Client: What chemical problem does this site pose?

Consultant: The target, a Pre-C2HC domain-containing protein from Araneus ventricosus, presents aromatic and aliphatic side chains among glutamates. A binder has to cover the greasy parts without stranding the charges. All structures and outcomes here are computed, so they may be mistaken.

Client: The target sequence is: MGIPTVCPVISEQITSRFLLPYIPLETSLQELTDELEAENTIKIHEDRRFLSDKSRNIATEIVLVTTYGNNIPQHIKLWLTRQEISLFIDKPRQCRKCFSFSHPTSKCKNESTCEICGEQHNIQSCTSPTMTCILCKGPHKATDLKCPKSEEERKSLNLNV

The starting minibinder, our first baseline, is: DRLRDRARRLYLKFRGEPFLRDQFKSLFELLELAGENPRKARRTAKHHKRILERNPDPSDADEVLELIKLIEEILRRR

Modelled complex:
Amino acid sequence: MGIPTVCPVISEQITSRFLLPYIPLETSLQELTDELEAENTIKIHEDRRFLSDKSRNIATEIVLVTTYGNNIPQHIKLWLTRQEISLFIDKPRQCRKCFSFSHPTSKCKNESTCEICGEQHNIQSCTSPTMTCILCKGPHKATDLKCPKSEEERKSLNLNV
Amino acid sequence: DRLRDRARRLYLKFRGEPFLRDQFKSLFELLELAGENPRKARRTAKHHKRILERNPDPSDADEVLELIKLIEEILRRR
Repeated sequence: MGIPTVCPVISEQITSRFLLPYIPLETSLQELTDELEAENTIKIHEDRRFLSDKSRNIATEIVLVTTYGNNIPQHIKLWLTRQEISLFIDKPRQCRKCFSFSHPTSKCKNESTCEICGEQHNIQSCTSPTMTCILCKGPHKATDLKCPKSEEERKSLNLNV
Repeated sequence: DRLRDRARRLYLKFRGEPFLRDQFKSLFELLELAGENPRKARRTAKHHKRILERNPDPSDADEVLELIKLIEEILRRR
């Protein structure tokens, strides 16, 4: 009999993310992490810089901070300043053919459907007077970020690191 | 010392304003750090100033400008 595993489920598997603007480009992410953990009661999983939409090689002053746990303070102390933060909700990866969250478009084995009404036709040919989500049947596009199925996927992604 | 006295005067002037009071307490912390670790104090002051310049509070613009001037003076001396 091997040595039993006695580690309980650790809350570090639950993560939350927020954005920090105004982080100078010359500041390393490790320096940022060290300062954040020194001045706040958070444990950082990862820091990543946002890149410019026009060029993916140009870093911006916006940093996405991923923390362990669901306890995100309303304000962050940083370099002796206090900054208000905003919770970041990532867009879940979604197949563009059938709008499932279970596979990328390149691996889709389903027929293409219309994101507006859920029927099998080209979106430019859609004559539906209303929107019907193929995922939840609600009055919105299948790609709507407020779709209950999309929100469930985002919640699962933020809770399952 | 001269910087510490200026920071104390600003603190006393604004001690009834919680946000500004906390900002001037940060200035005292920076001055203490400058005595103990000048390199870290300079880096902290640079970042602090950058954040204040990028996110000014219009209702407190004069007070923020005064804090920036004090931070610039600390950077000049170190």

What happens with arginine 43 to lysine and threonine 44 to isoleucine?

Consultant: The binder's Arg43 forms a salt bridge with target Glu31, and Thr44 rests on target Trp79 and Leu80. The pair comes out far behind in the prediction. It has no reliable placement, so neither mutation can be singled out.

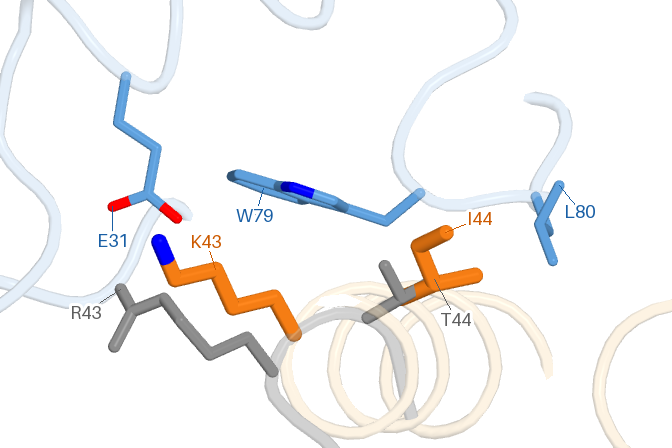
Arginine 43 to lysine and threonine 44 to isoleucine near Glu31, Trp79 and Leu80, with old side chains gray, new ones orange and target residues blue. Here and below, any dashes link polar atoms that lie close in one sampled model; the discussion ignores those that don't recur across predictions.

Client: And leucine 30 to glutamine with arginine 54 to tyrosine?

Consultant: Leu30 touches target Leu80, while Arg54 lies against target Tyr22 and pairs with Glu61. This ranks much worse. The binding geometry is uncertain, leaving no contacts to explain why.

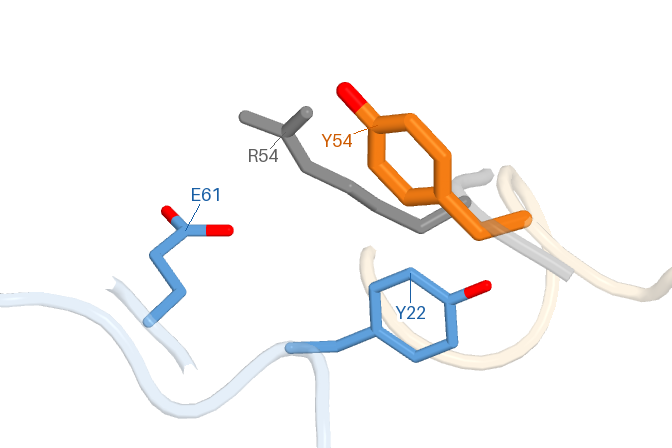
Arginine 54 to tyrosine, with target Tyr22 and Glu61.

Client: What about glutamine 23 to lysine and leucine 30 to isoleucine?

Consultant: Gln23 only grazes target Arg82, and Leu30 meets Leu80. Computed binding goes down sharply, with no settled pose. Charge repulsion or altered packing could contribute.

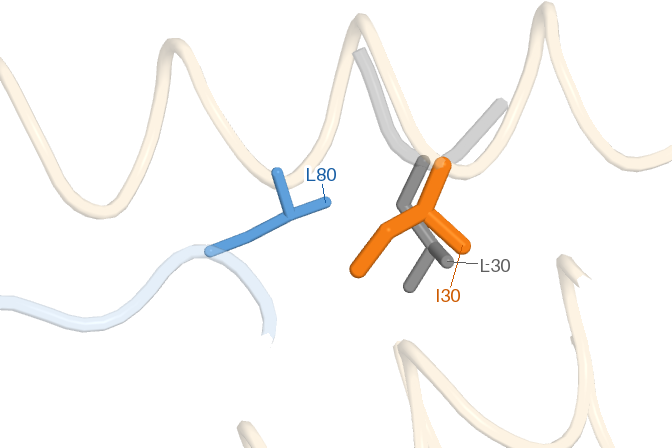
Leucine 30 to isoleucine, with target Leu80.

Client: Phenylalanine 19 to tyrosine with serine 26 to isoleucine?

Consultant: Phe19 has no lasting target contact; Ser26 touches target Leu80 and hydrogen-bonds to its backbone. The variant ranks far worse and cannot be placed confidently. Isoleucine lacks the hydroxyl for that bond, which may matter.

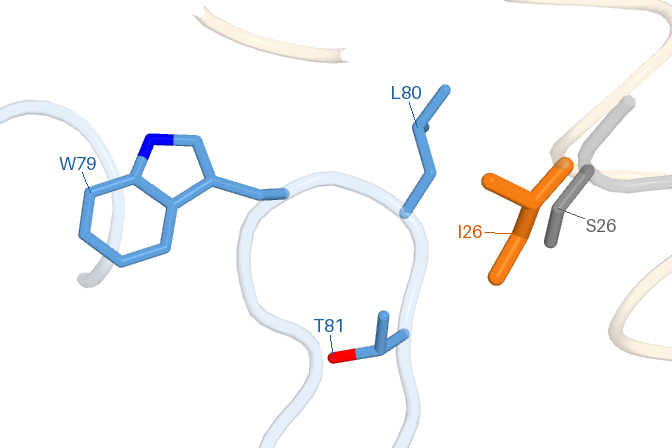
Serine 26 to isoleucine, with target Trp79, Leu80 and Thr81.

Client: How do histidine 48 to phenylalanine and arginine 54 to lysine fare?

Consultant: His48 hydrogen-bonds to the target's Trp79 backbone and sits against Leu80 and Thr81; Arg54 meets Tyr22 and Glu61. Predicted binding goes down. The pose is unclear, but phenylalanine keeps a ring without its bonding nitrogens, a possible cost.

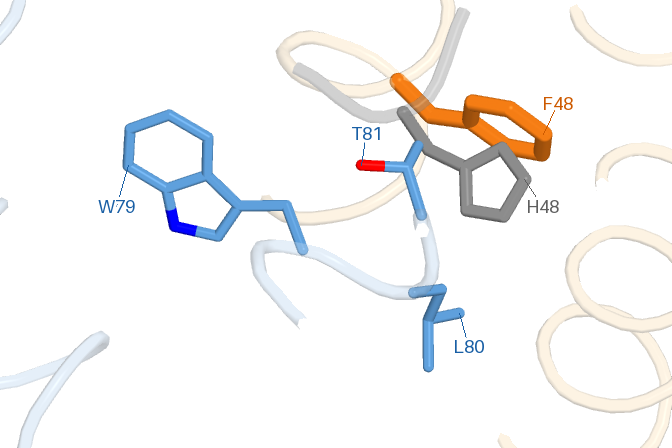
Histidine 48 to phenylalanine, with target Trp79, Leu80 and Thr81.

Client: Suppose we take arginine 43 to histidine and threonine 44 to phenylalanine?

Consultant: The originals contact target Glu31 and the Trp79–Leu80 patch, respectively. This trial comes out behind in the prediction, without a dependable pose. A ring at position 44 might crowd the patch.

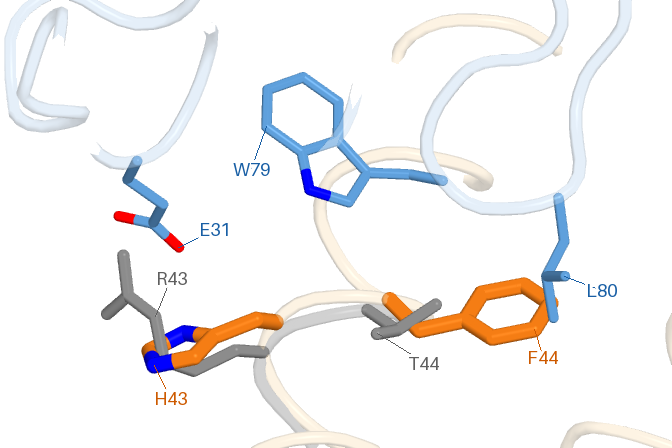
Arginine 43 to histidine and threonine 44 to phenylalanine, with target Glu31, Trp79 and Leu80.

Client: And phenylalanine 19 to tyrosine with threonine 44 to histidine?

Consultant: Of the two, only Thr44 steadily touches the target, at Trp79 and Leu80. The design ranks worse, its placement unresolved. Every replacement for Thr44 is larger, suggesting limited room, though each comes with another mutation.

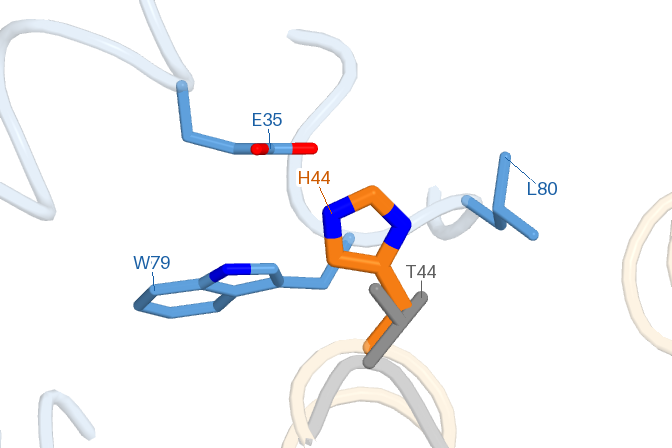
Threonine 44 to histidine, with target Glu35, Trp79 and Leu80.

Client: What of histidine 47 to tryptophan and histidine 48 to valine?

Consultant: His47 lies against target Pro24 and Trp79 and hydrogen-bonds to Thr27; His48 bonds to the Trp79 backbone. Computed binding goes down steeply. No trustworthy pose emerges, but valine's side chain cannot make that backbone bond.

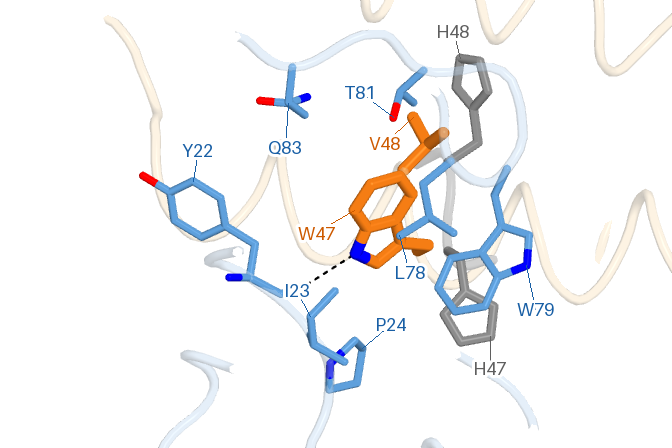
Histidine 47 to tryptophan and histidine 48 to valine, with target Tyr22, Pro24, Trp79 and Thr81.

Client: Arginine 50 to lysine with arginine 54 to threonine?

Consultant: Both arginines pair with target Glu61, with Arg50 also touching Pro24 and Arg54 touching Tyr22. The variant ranks far worse. Its position is uncertain, so the cause stays open.

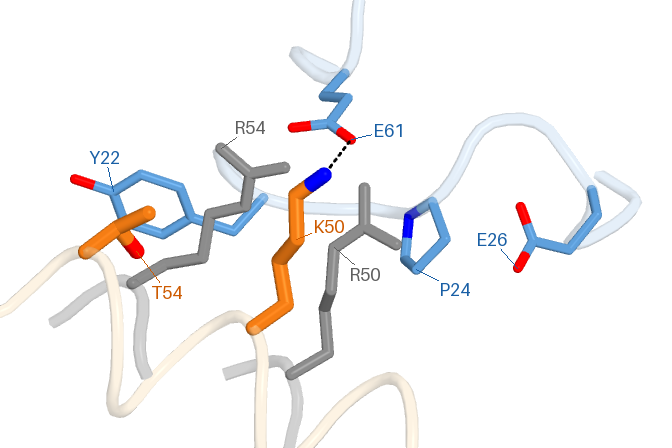
Arginine 50 to lysine and arginine 54 to threonine, with target Tyr22, Pro24 and Glu61.

Client: How about phenylalanine 19 to tyrosine and histidine 47 to glutamate?

Consultant: Phe19 makes no steady contact, whereas His47 meets target Pro24, Thr27 and Trp79. This comes out behind in the prediction and has no firm pose. Glutamate may be unwelcome on an already acidic surface.

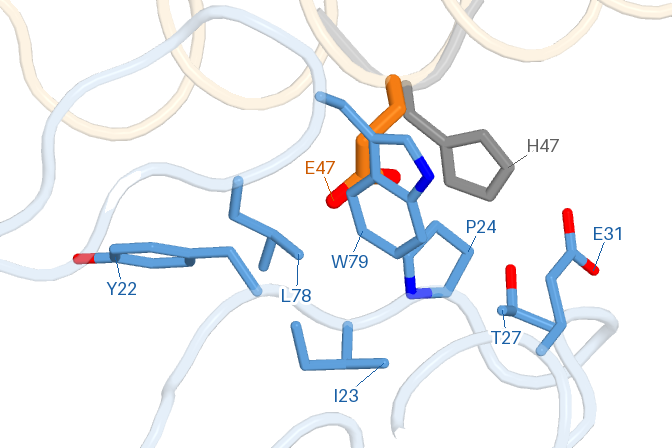
Histidine 47 to glutamate, with target Pro24, Thr27, Glu31 and Trp79.

Client: And histidine 47 to serine with histidine 48 to tryptophan?

Consultant: Both histidines contact target Trp79, through packing and a backbone bond respectively. The ranking is much worse, and the pose doubtful. Serine may cover too little, or tryptophan may fit poorly.

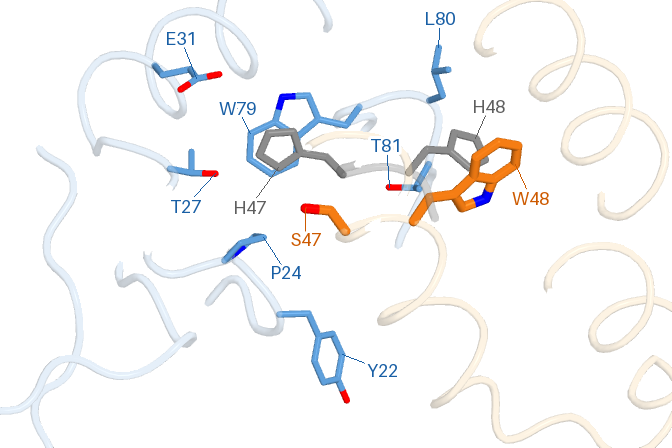
Histidine 47 to serine and histidine 48 to tryptophan, with target Pro24, Trp79, Leu80 and Thr81.

Client: What about arginine 43 to leucine and arginine 54 to asparagine?

Consultant: Arg43 pairs with target Glu31, and Arg54 contacts Tyr22 and Glu61. The design comes out far ahead in the prediction and becomes the baseline.

Leu43 nestles against target Pro24, Glu26 and Trp79, while Asn54 keeps the Tyr22 contact. The binder shifts: its Arg39 takes over the Glu31 salt bridge and bonds to the target's Glu26 backbone, and its Lys40 settles against Glu35. Binder Leu30 leaves Leu80, and His47 leaves Pro24 and Thr27. Leucine plausibly suits this greasy spot while a neighbor handles the charge, but the two mutations share the credit.

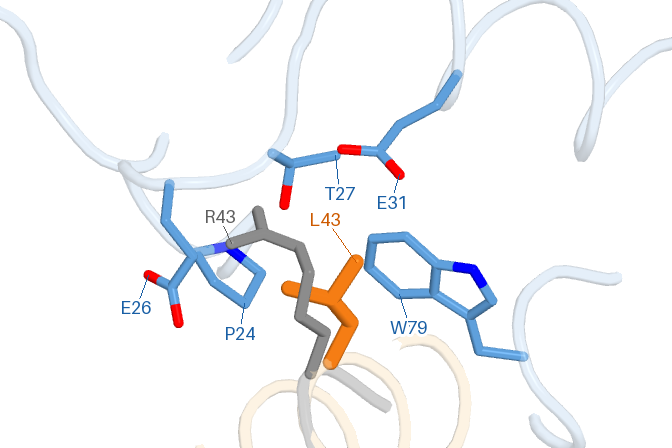
Arginine 43 to leucine, with target Pro24, Glu26, Glu31 and Trp79.

Client: From there, glutamate 29 to arginine and lysine 40 to phenylalanine?

Consultant: Glu29 just brushes target Leu80; Lys40 lies along target Trp79 and forms a salt bridge with Glu35. Computed binding goes down heavily, with no convincing pose. Losing that charge pair is one possible reason.

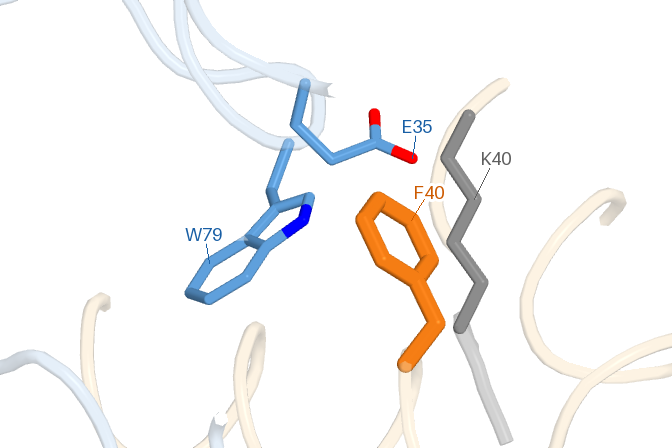
Lysine 40 to phenylalanine, with target Glu35 and Trp79.

Client: Phenylalanine 14 to tyrosine with histidine 47 to tyrosine?

Consultant: Phe14 has no regular target contact. His47 now touches target Tyr22, Trp79 and Thr81, and hydrogen-bonds to Thr81, Gln83 and the Tyr22 backbone. This ranks better, so both mutations join the baseline.

Tyr47 gives up those bonds but keeps the packing and adds target Leu78. The binder's His48 regains its Trp79 backbone bond and Leu80 contact, while Ile51 leaves Thr81. The larger ring probably fills the space better, although Tyr14, still without steady contact, could help indirectly.

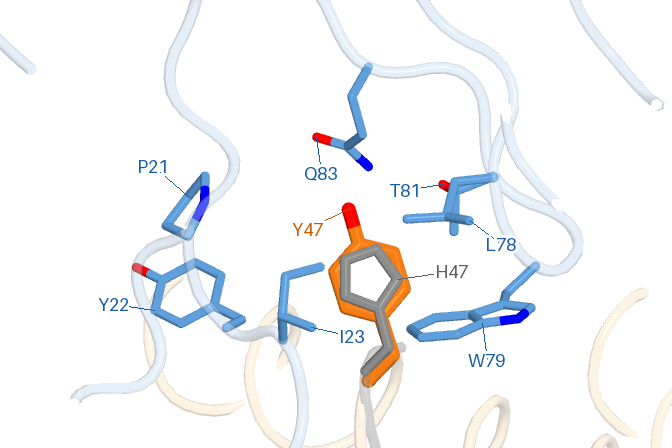
Histidine 47 to tyrosine, with target Tyr22, Leu78, Trp79 and Thr81.

Client: What do leucine 31 to glycine and lysine 40 to arginine do?

Consultant: The binder's Leu31 has no steady partner on the target, and Lys40 meets Glu35 and Trp79. Predicted binding goes down. Arg40 pairs with both Glu35 and Glu39 but loses Trp79, while Gly31 stays out of contact. That lost packing, or glycine loosening the helix, may outweigh the added salt bridge.

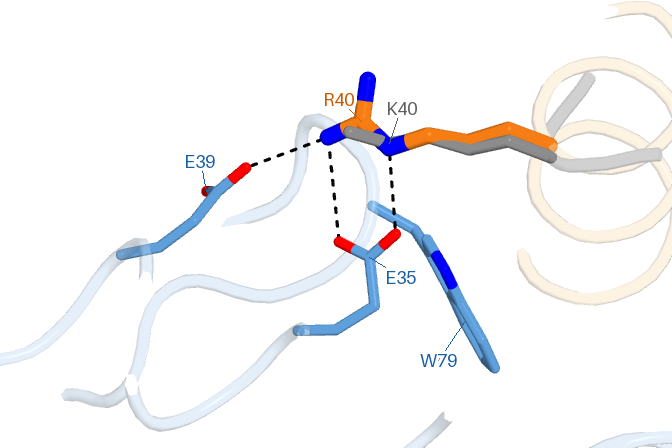
Lysine 40 to arginine, with target Glu35, Glu39 and Trp79.

Client: And serine 26 to alanine with glutamate 32 to alanine?

Consultant: In this pose the binder's Ser26 only skims target Leu80, and Glu32 has no steady contact. The ranking is about level, so the baseline stays. The alanines are equally peripheral, which probably explains it.

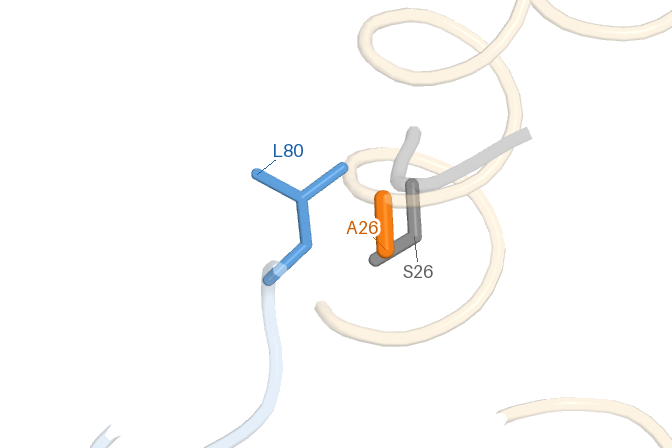
Serine 26 to alanine, with target Leu80.

Client: What about leucine 43 to proline and isoleucine 51 to glutamate?

Consultant: Leu43 covers target Pro24, Glu26 and Trp79, and Ile51 rests on Tyr22. The variant comes out far behind in the prediction, with no credible placement. Proline may disrupt the contacting helix, and glutamate puts charge where a hydrophobic contact was.

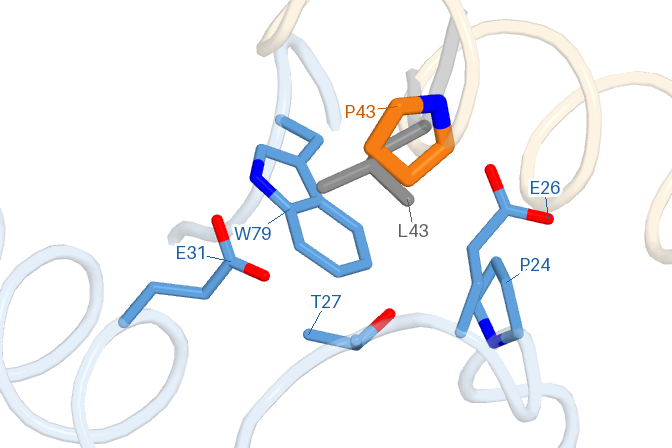
Leucine 43 to proline, with target Pro24, Glu26 and Trp79.

Client: Which design is best overall?

Consultant: The one carrying Tyr14, Leu43, Tyr47 and Asn54. It ranks far better than the start, and its interface is confidently predicted.

Its sequence is: DRLRDRARRLYLKYRGEPFLRDQFKSLFELLELAGENPRKARLTAKYHKRILENNPDPSDADEVLELIKLIEEILRRR

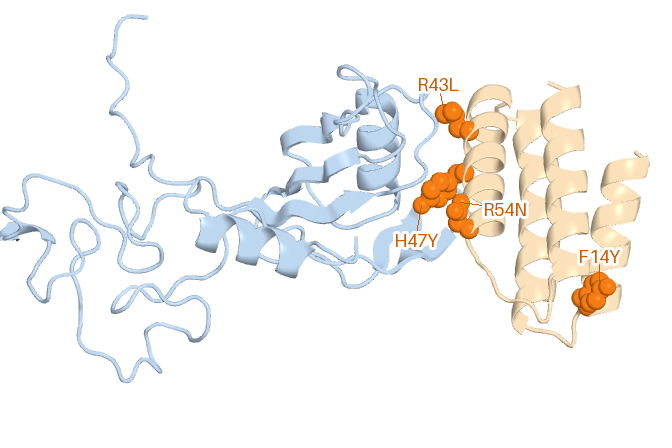
The final complex, with the target pale blue, the binder pale orange and side chains that differ from the start as orange spheres.

Client: So what does this target want from a binder?

Consultant: The predictions favor one helix, the binder's third, with a nonpolar center and positive edges. Leucine at 43, tyrosine at 47 and a small threonine at 44 surround target Trp79, and histidine at 48 bonds to its backbone. Ile51 and Asn54 cover target Tyr22. Around them, binder Arg39 pairs with target Glu31, Lys40 with Glu35, Arg42 and Lys46 with Glu26, and Arg50 with Glu61.

They disfavor bulk at 44, replacing His48 or Lys40, glutamate at 47 or 51, and proline or glycine within the helices. Since every trial pairs mutations, these single-position lessons remain inferences.